# Fitting a minibinder loop to a DUF995 protein

A tryptophan, its broad indole ring projecting from a strand, is the landmark of a site on the DUF995 domain-containing protein from Rhodobacterales. Around it, strands and loops offer a mixture of aromatic, aliphatic and charged side chains. Here we compare variants of a 74-residue minibinder against this surface. All structures and binding outcomes are predictions, with no experimental measurements behind them.

Target sequence: MRTLAVVTLCLCTGMARAEAPLSAEAFDALTLGRTMTWAEFGQVYGVEQYLPDRRVRWTVLGDDCKTGHWYAEGPAICFLYDDRLDPVCWEITQSGTGLLARHTASPPDAAPVVIVETSEPMACFGPEVGA

Starting binder: MTLFKIKGLSRREKRRLGRKVVKALKEEFGRDFDFKVSKKGDLLIYDAENGDYPYPPLTFTKSEYEFVQKVINQ

Structure prediction before any mutation:
């Protein structure tokens, strides 16, 4: 007599594991043409526009805007701004209607940054080409 | 990085507070933080390993965030 195997398919409960980091193609599809806020502990500290060819415009609290680009490196999405020599890299996951970003050097218990689309125009105080 | 809006302090006083906060974070959590006072007068606290503003290099744990709030409000 053959014992039926019990198939366990319950993965929709509070036992869900962390989402896998987004690929370059997935991140591009979710961000291109959008303006998104970056917030830590419910406080928006920066705004980023996602442009064609993986270009970005970024500002912290409405300071001068900076431009740069992003690329994938392993599980990370790395941002290299035109005025810097070193990138800033994030493991980014989709969560609800937004994205969660964890800096690759963060301790495992660091709070993630929450990234959410905004319809408000990005404000910059400096020249757009001076980045 | 996490910003803190502080009212009633000069830029010099905010810099002194920033030095107090990063020292306290090092003593309590063993992490090296740095600080900056923004153009708008906000106190920014961030992990020192990434160095330069204006990028948010590393985030706080909840415990670190709450600890900074206590130090600021003393």

The starting binder cannot be placed on the target with confidence. Each round makes one edit to the current lead, meaning the best design so far, and is judged against it.

## The edge beside target Glu40 and Phe41

Round 1. With F60L, the binder may well bind far more avidly, according to the prediction. The design now adopts a defined pose, although Leu60, in a binder loop, only grazes target Glu40, Phe41 and Ala111. Such light contact cannot explain the gain by itself; perhaps removing the rigid phenyl ring lets the surrounding loop settle. F60L is carried forward.

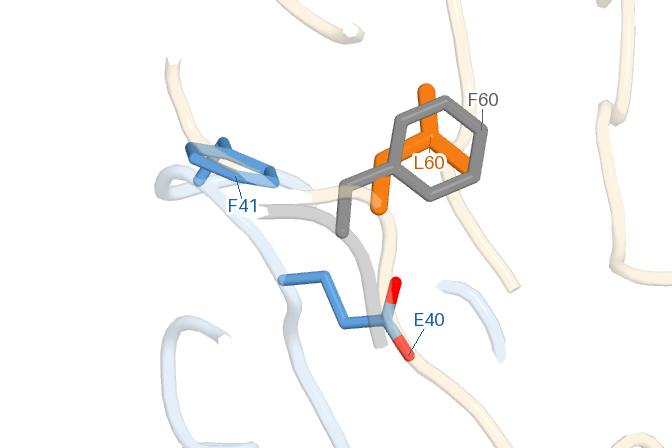
F60L beside target Glu40 and Phe41, with the old side chain in gray, the new one in orange and target residues in blue. Only one of the repeated predictions is pictured each time, with dashes for its possible hydrogen bonds; only those that persist from model to model count as bonds in the text.

## The patch around target Trp58 and Tyr81

Round 2. In this model, Y55K appears to leave the binder far worse at binding. Tyr55, in the same binder loop, rests against target Trp58, Lys66, Tyr81 and Arg84 and hydrogen bonds to Asp83. Lysine still meets Trp58 and Tyr81, hydrogen bonds to the latter and forms a salt bridge with target Glu48, but abandons the other partners. Binder Met1 also loses its backbone hydrogen bond to target Glu40, and binder Pro54 leaves target Val60. A new charge pair seems poor compensation, and Tyr55 stays.

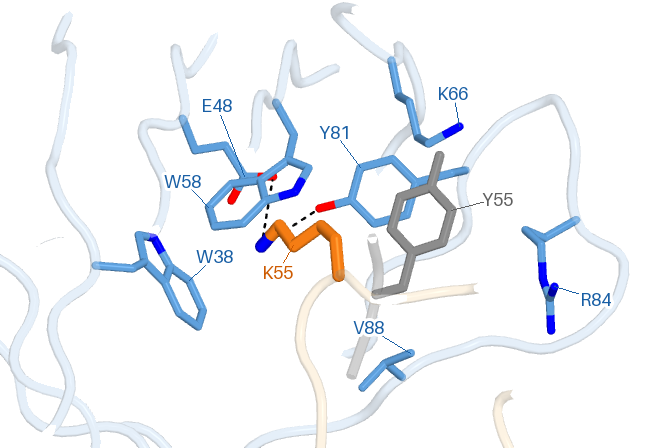
Y55K among target Glu48, Trp58, Lys66, Tyr81 and Arg84.

Round 3. In the Y55M variant, the binder's predicted hold on the target is much weaker. Methionine is hydrophobic but has neither a flat ring nor a hydroxyl, and it retains only target Tyr81. Binder Tyr53 loses target Val60 and Asp63, and binder Thr59 no longer leans on target Ala111, although binder Lys36 gains a salt bridge to Asp63. The edit is dropped.

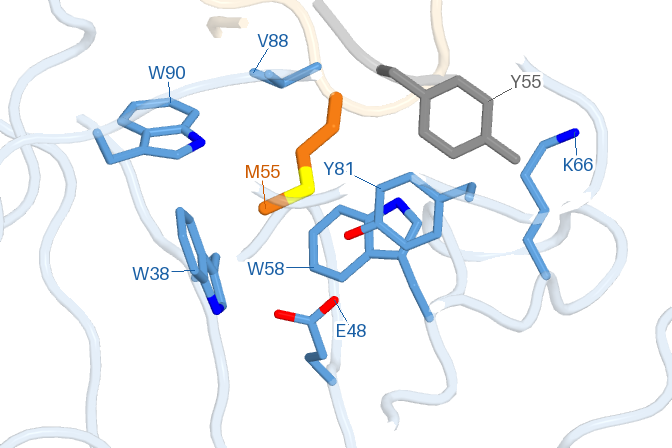
Y55M with target Trp58, Lys66, Tyr81 and Val88.

Round 4. The takeaway for Y55F is that computed binding deteriorates sharply. Phenylalanine lacks only the tyrosine hydroxyl, yet the binder no longer finds a reliable position on the target. This suggests that the ring alone is insufficient and that the hydrogen bond to target Asp83 helps locate the loop. The current lead stands.

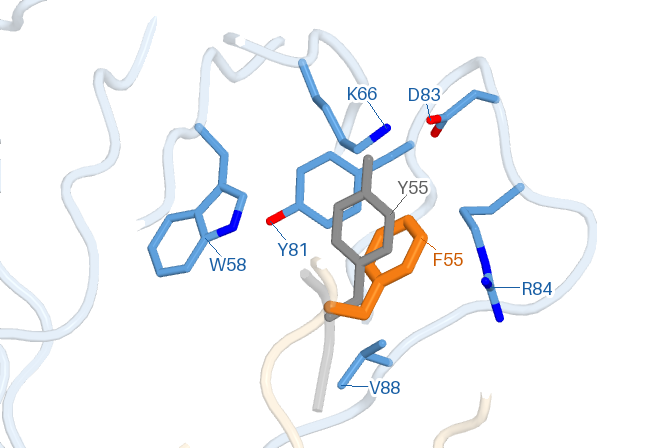
Y55F with target Trp58, Lys66, Tyr81, Asp83 and Arg84.

## The binder's amino terminus

Round 5. In the M1Y variant, modelled recognition of the target is far poorer. Binder Met1 lies against target Tyr45 and Val60 while its backbone hydrogen bonds to target Glu40. With tyrosine, no dependable pose emerges. A flexible chain may fit this hydrophobic spot where a rigid ring cannot, and Met1 is retained.

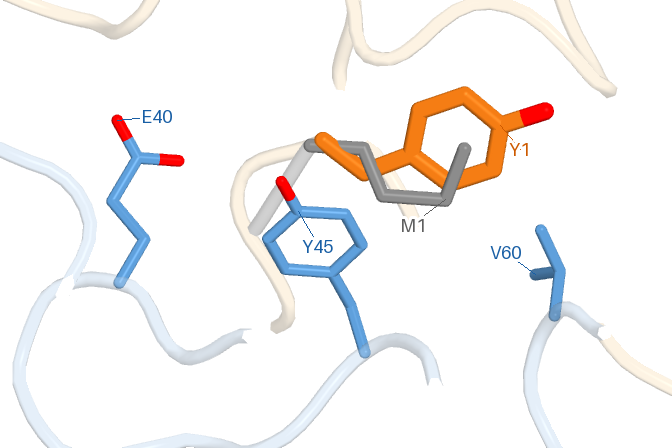
M1Y beside target Glu40, Tyr45 and Val60.

## The binder loop across the target's strands

Round 6. Set against the current lead, P56F underperforms in predicted binding. Binder Pro56 only brushes target Trp90, and the larger phenylalanine finds no lasting partner. Proline restricts the backbone, so the edit may sacrifice loop shape for nothing in return. It is not kept.

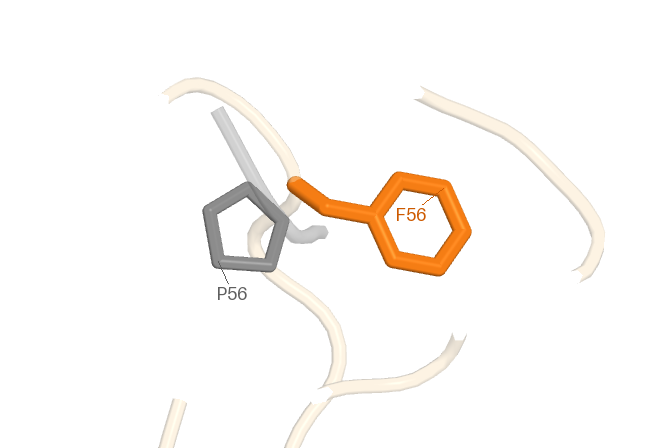
P56F, with no target residue close enough to be drawn.

Round 7. With Y55N, the binder is expected to bind less avidly. The short amide touches target Val88 in place of the tyrosine's partners, and binder Thr59 loses its hydrogen bond to target Glu40 and its packing against target Ala111. The contacts do not explain why asparagine costs less than the other replacements. Tyr55 remains.

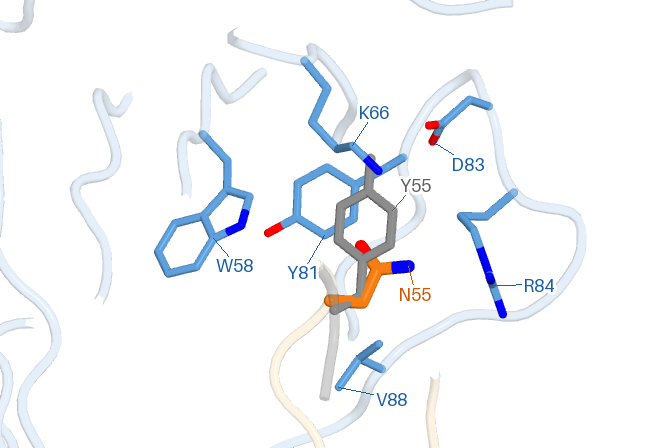
Y55N among target Trp58, Tyr81, Asp83, Arg84 and Val88.

Round 8. In this model, T59F appears to make the binder worse at binding. Binder Thr59 nestles against target Glu40 and Ala111, hydrogen bonding to the former and to the backbone of the latter. Phenylalanine reaches target Glu40, Tyr45, Trp90 and Val113 but makes neither bond. Binder Met1 also loses its backbone bond to Glu40, and binder Leu58 leaves target Ser106. Added hydrophobic contact apparently fails to repay these losses, and the edit is set aside.

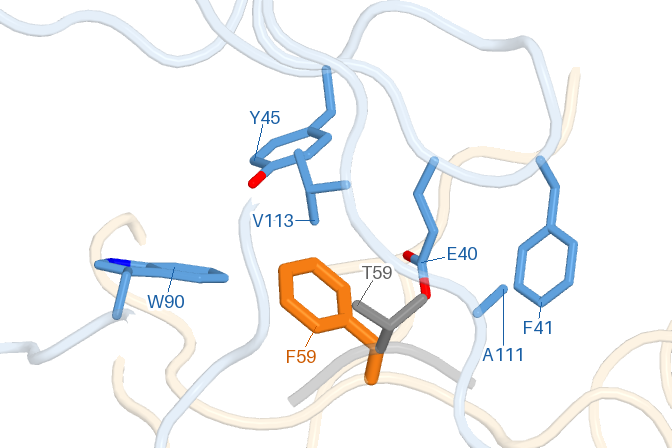
T59F with target Glu40, Tyr45, Trp90, Ala111 and Val113.

Round 9. In the P57S variant, the binder's computed hold is stronger. Binder Pro57 skims target Trp90 and His103; serine does likewise and also brushes target Glu40. Binder Pro56 now meets target Tyr81, while binder Thr2 gives up a backbone hydrogen bond to Glu40. Since serine itself touches so little, the benefit may come from a freer backbone that lets its neighbor settle. P57S joins F60L in the current lead.

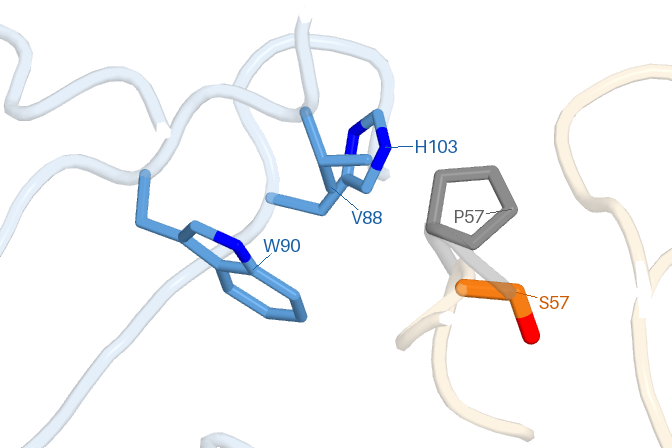
P57S near target Val88, Trp90 and His103.

## The flanks of the binder loop

Round 10. For Y53L, the upshot is that predicted binding deteriorates greatly. Binder Tyr53 covers target Val60 and hydrogen bonds to target Asp63. Leucine, shorter and wholly nonpolar, maintains no contact with the target. Binder Lys36 gains a salt bridge to Asp63, but this seems no substitute for the ring and hydroxyl. Tyr53 stays.

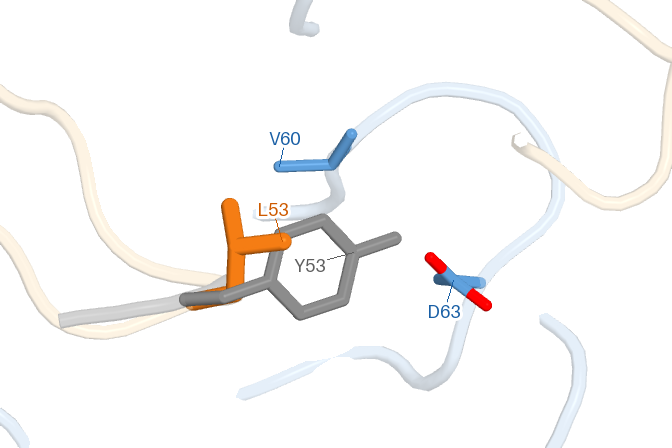
Y53L beside target Val60 and Asp63.

Round 11. In the T61Y variant, modelled recognition is about the same. Binder Thr61 touches target Asp109, whereas tyrosine lies against target Pro107 and Ala110, and binder Thr59 loses its hydrogen bond to the backbone of target Ala111. The exchange appears roughly even, and the current lead keeps threonine.

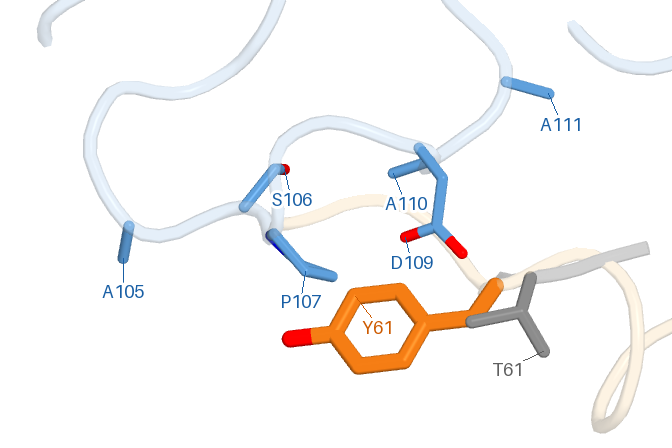
T61Y with target Pro107, Asp109, Ala110 and Ala111.

Round 12. P54D falls short of the current lead in computed binding. Binder Pro54 sits against target Val60 and Lys66, with a backbone hydrogen bond to target Trp58. Aspartate preserves that bond and the Lys66 contact, adding a salt bridge to the lysine, but loses Val60. Elsewhere, binder Leu44 meets target Leu61. Proline's rigidity and nonpolar ring are probably worth more here than the charge pair, and the edit is dropped.

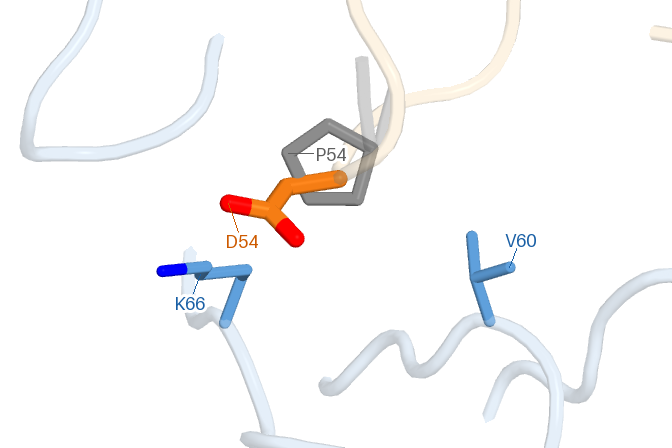
P54D beside target Val60 and Lys66.

## The middle of the binder loop

Round 13. With Y55M, now alongside Ser57, the binder is predicted to bind far less avidly. In this lead, binder Tyr55 contacts target Lys66, Tyr81 and Arg84 and hydrogen bonds to Asp83. Methionine keeps Tyr81 and Arg84 and adds target Val88, but loses Lys66 and the hydrogen bond. Binder Tyr53 and Pro56 also part from target Val60 and Tyr81, respectively. A restored backbone bond from binder Thr2 to target Glu40 and a contact between binder Lys39 and target Phe125 apparently cannot compensate. The lead is unchanged.

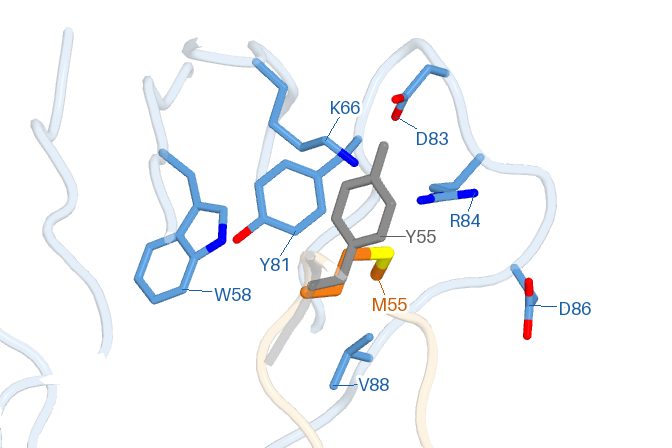
Y55M among target Lys66, Tyr81, Asp83, Arg84 and Val88.

Round 14. In this model, L58Y appears to leave binding neither much better nor much worse. Binder Leu58 rests on target His103, Ala105 and Ser106; tyrosine shifts along the target to Ser106, Pro107 and Ala110. Binder Thr2 regains its backbone bond to target Glu40, while binder Asn50 and Pro56 reach target Ala105 and Trp38, respectively. Extra contacts need not improve a design, and Leu58 stays.

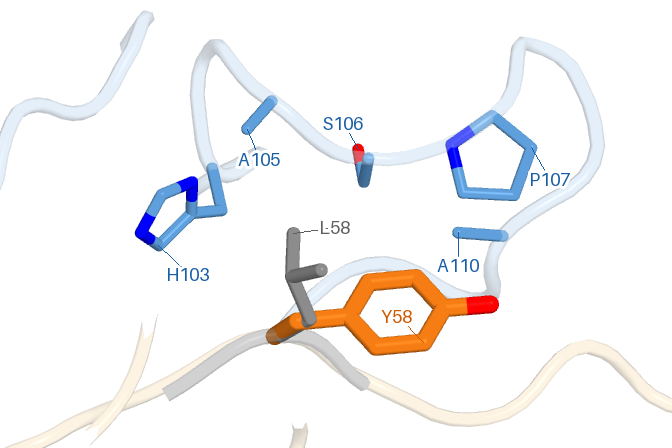
L58Y along target His103, Ala105, Ser106, Pro107 and Ala110.

Round 15. In the S57Y variant, the binder's predicted hold is far weaker. Where serine made only glancing contact, tyrosine presses against target Val88 and His103. Binder Leu44 gains target Leu61, but binder Pro56 loses the contact with target Tyr81 that arrived with serine. The bulky ring may wedge the loop out of position. Ser57 is retained.

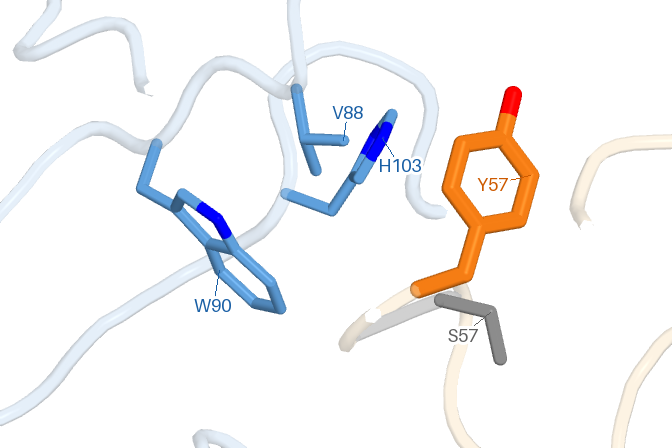
S57Y near target Val88, Trp90 and His103.

Round 16. The takeaway for T59S is that computed binding improves. In the current lead, binder Thr59 leans on target Glu40 and hydrogen bonds to the backbone of target Ala111. Serine exchanges these for a hydrogen bond to Glu40, and binder Leu44 comes against target Leu61. Removing the methyl group may free the hydroxyl to face the carboxylate. Together with the phenylalanine result, this suggests a place for a small polar residue. T59S is carried forward.

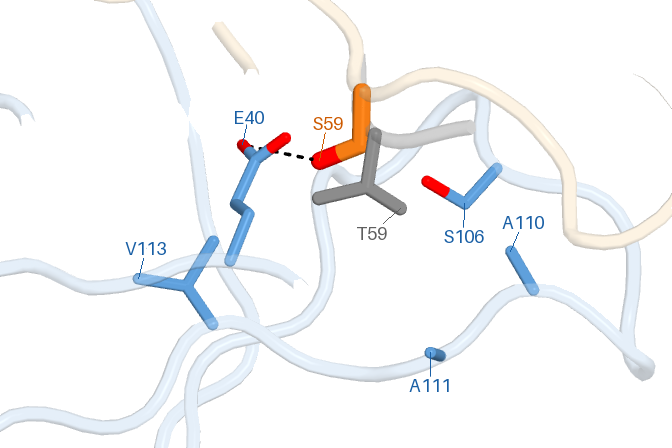
T59S with target Glu40, Ser106, Ala110, Ala111 and Val113.

Round 17. Made in the lead that carries Ser59, Y55M underperforms by a wide margin in predicted binding. Methionine preserves the tyrosine's contacts with target Lys66, Tyr81 and Arg84, but not its hydrogen bond to Asp83. Binder Asp52 gains packing against Arg84, and binder Ser59 and Leu60 hydrogen bond to the backbone of target Ala111. However, binder Leu3 and Leu44 leave target Leu61, and binder Pro56 leaves target Tyr81. Similar local packing thus seems insufficient without the tyrosine's ring and hydroxyl. The edit is not kept.

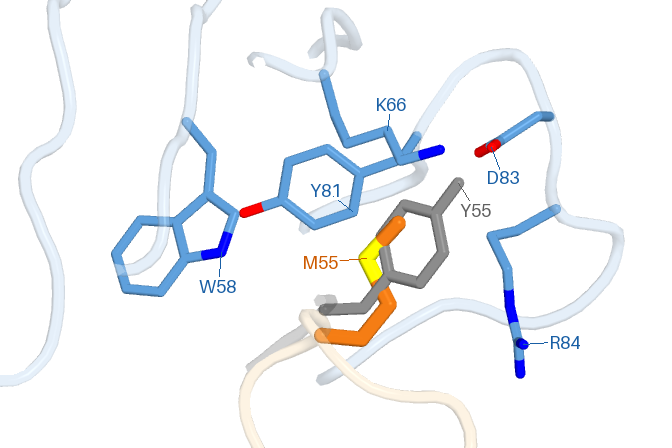
Y55M with target Trp58, Lys66, Tyr81, Asp83 and Arg84.

## The interface as a whole

The best design overall combines F60L, P57S and T59S. It is predicted to bind far better than the starting binder, and its interface is modelled with confidence.

Final binder: MTLFKIKGLSRREKRRLGRKVVKALKEEFGRDFDFKVSKKGDLLIYDAENGDYPYPSLSLTKSEYEFVQKVINQ

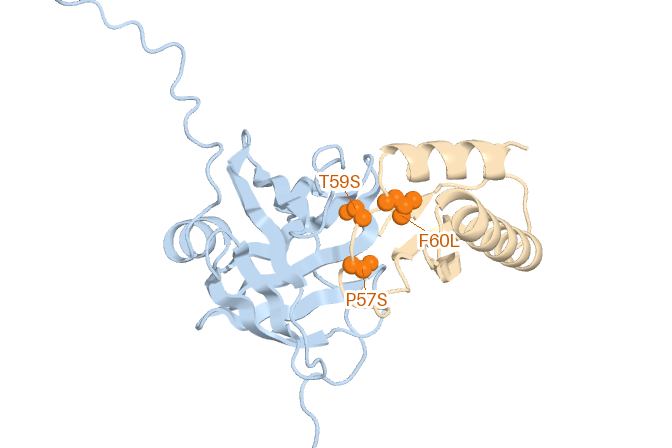
The final complex, with the target in pale blue, the binder in pale orange and the side chains changed by P57S, T59S and F60L as orange spheres.

The predictions favor an interface carried by binder positions 53 to 56. Tyr53 and Tyr55 each combine ring packing with a hydrogen bond to a target aspartate, Asp63 and Asp83 respectively. Binder Pro54 and Pro56 probably shape this loop, and both engage target Trp58, the first through a backbone hydrogen bond and the second through packing. At the binder's amino terminus, flexible Met1 suits target Tyr45 and Val60 better than tyrosine does.

Farther along the binder loop, the predictions favor smaller side chains: serine at 57, serine at 59 facing target Glu40, and leucine over phenylalanine at 60. Positions 58 and 61 accept tyrosine without clear benefit. The predictions argue against placing aromatic bulk at 1, 56, 57 or 59, trading Pro54 for aspartate to gain a salt bridge, or replacing Tyr53 or Tyr55.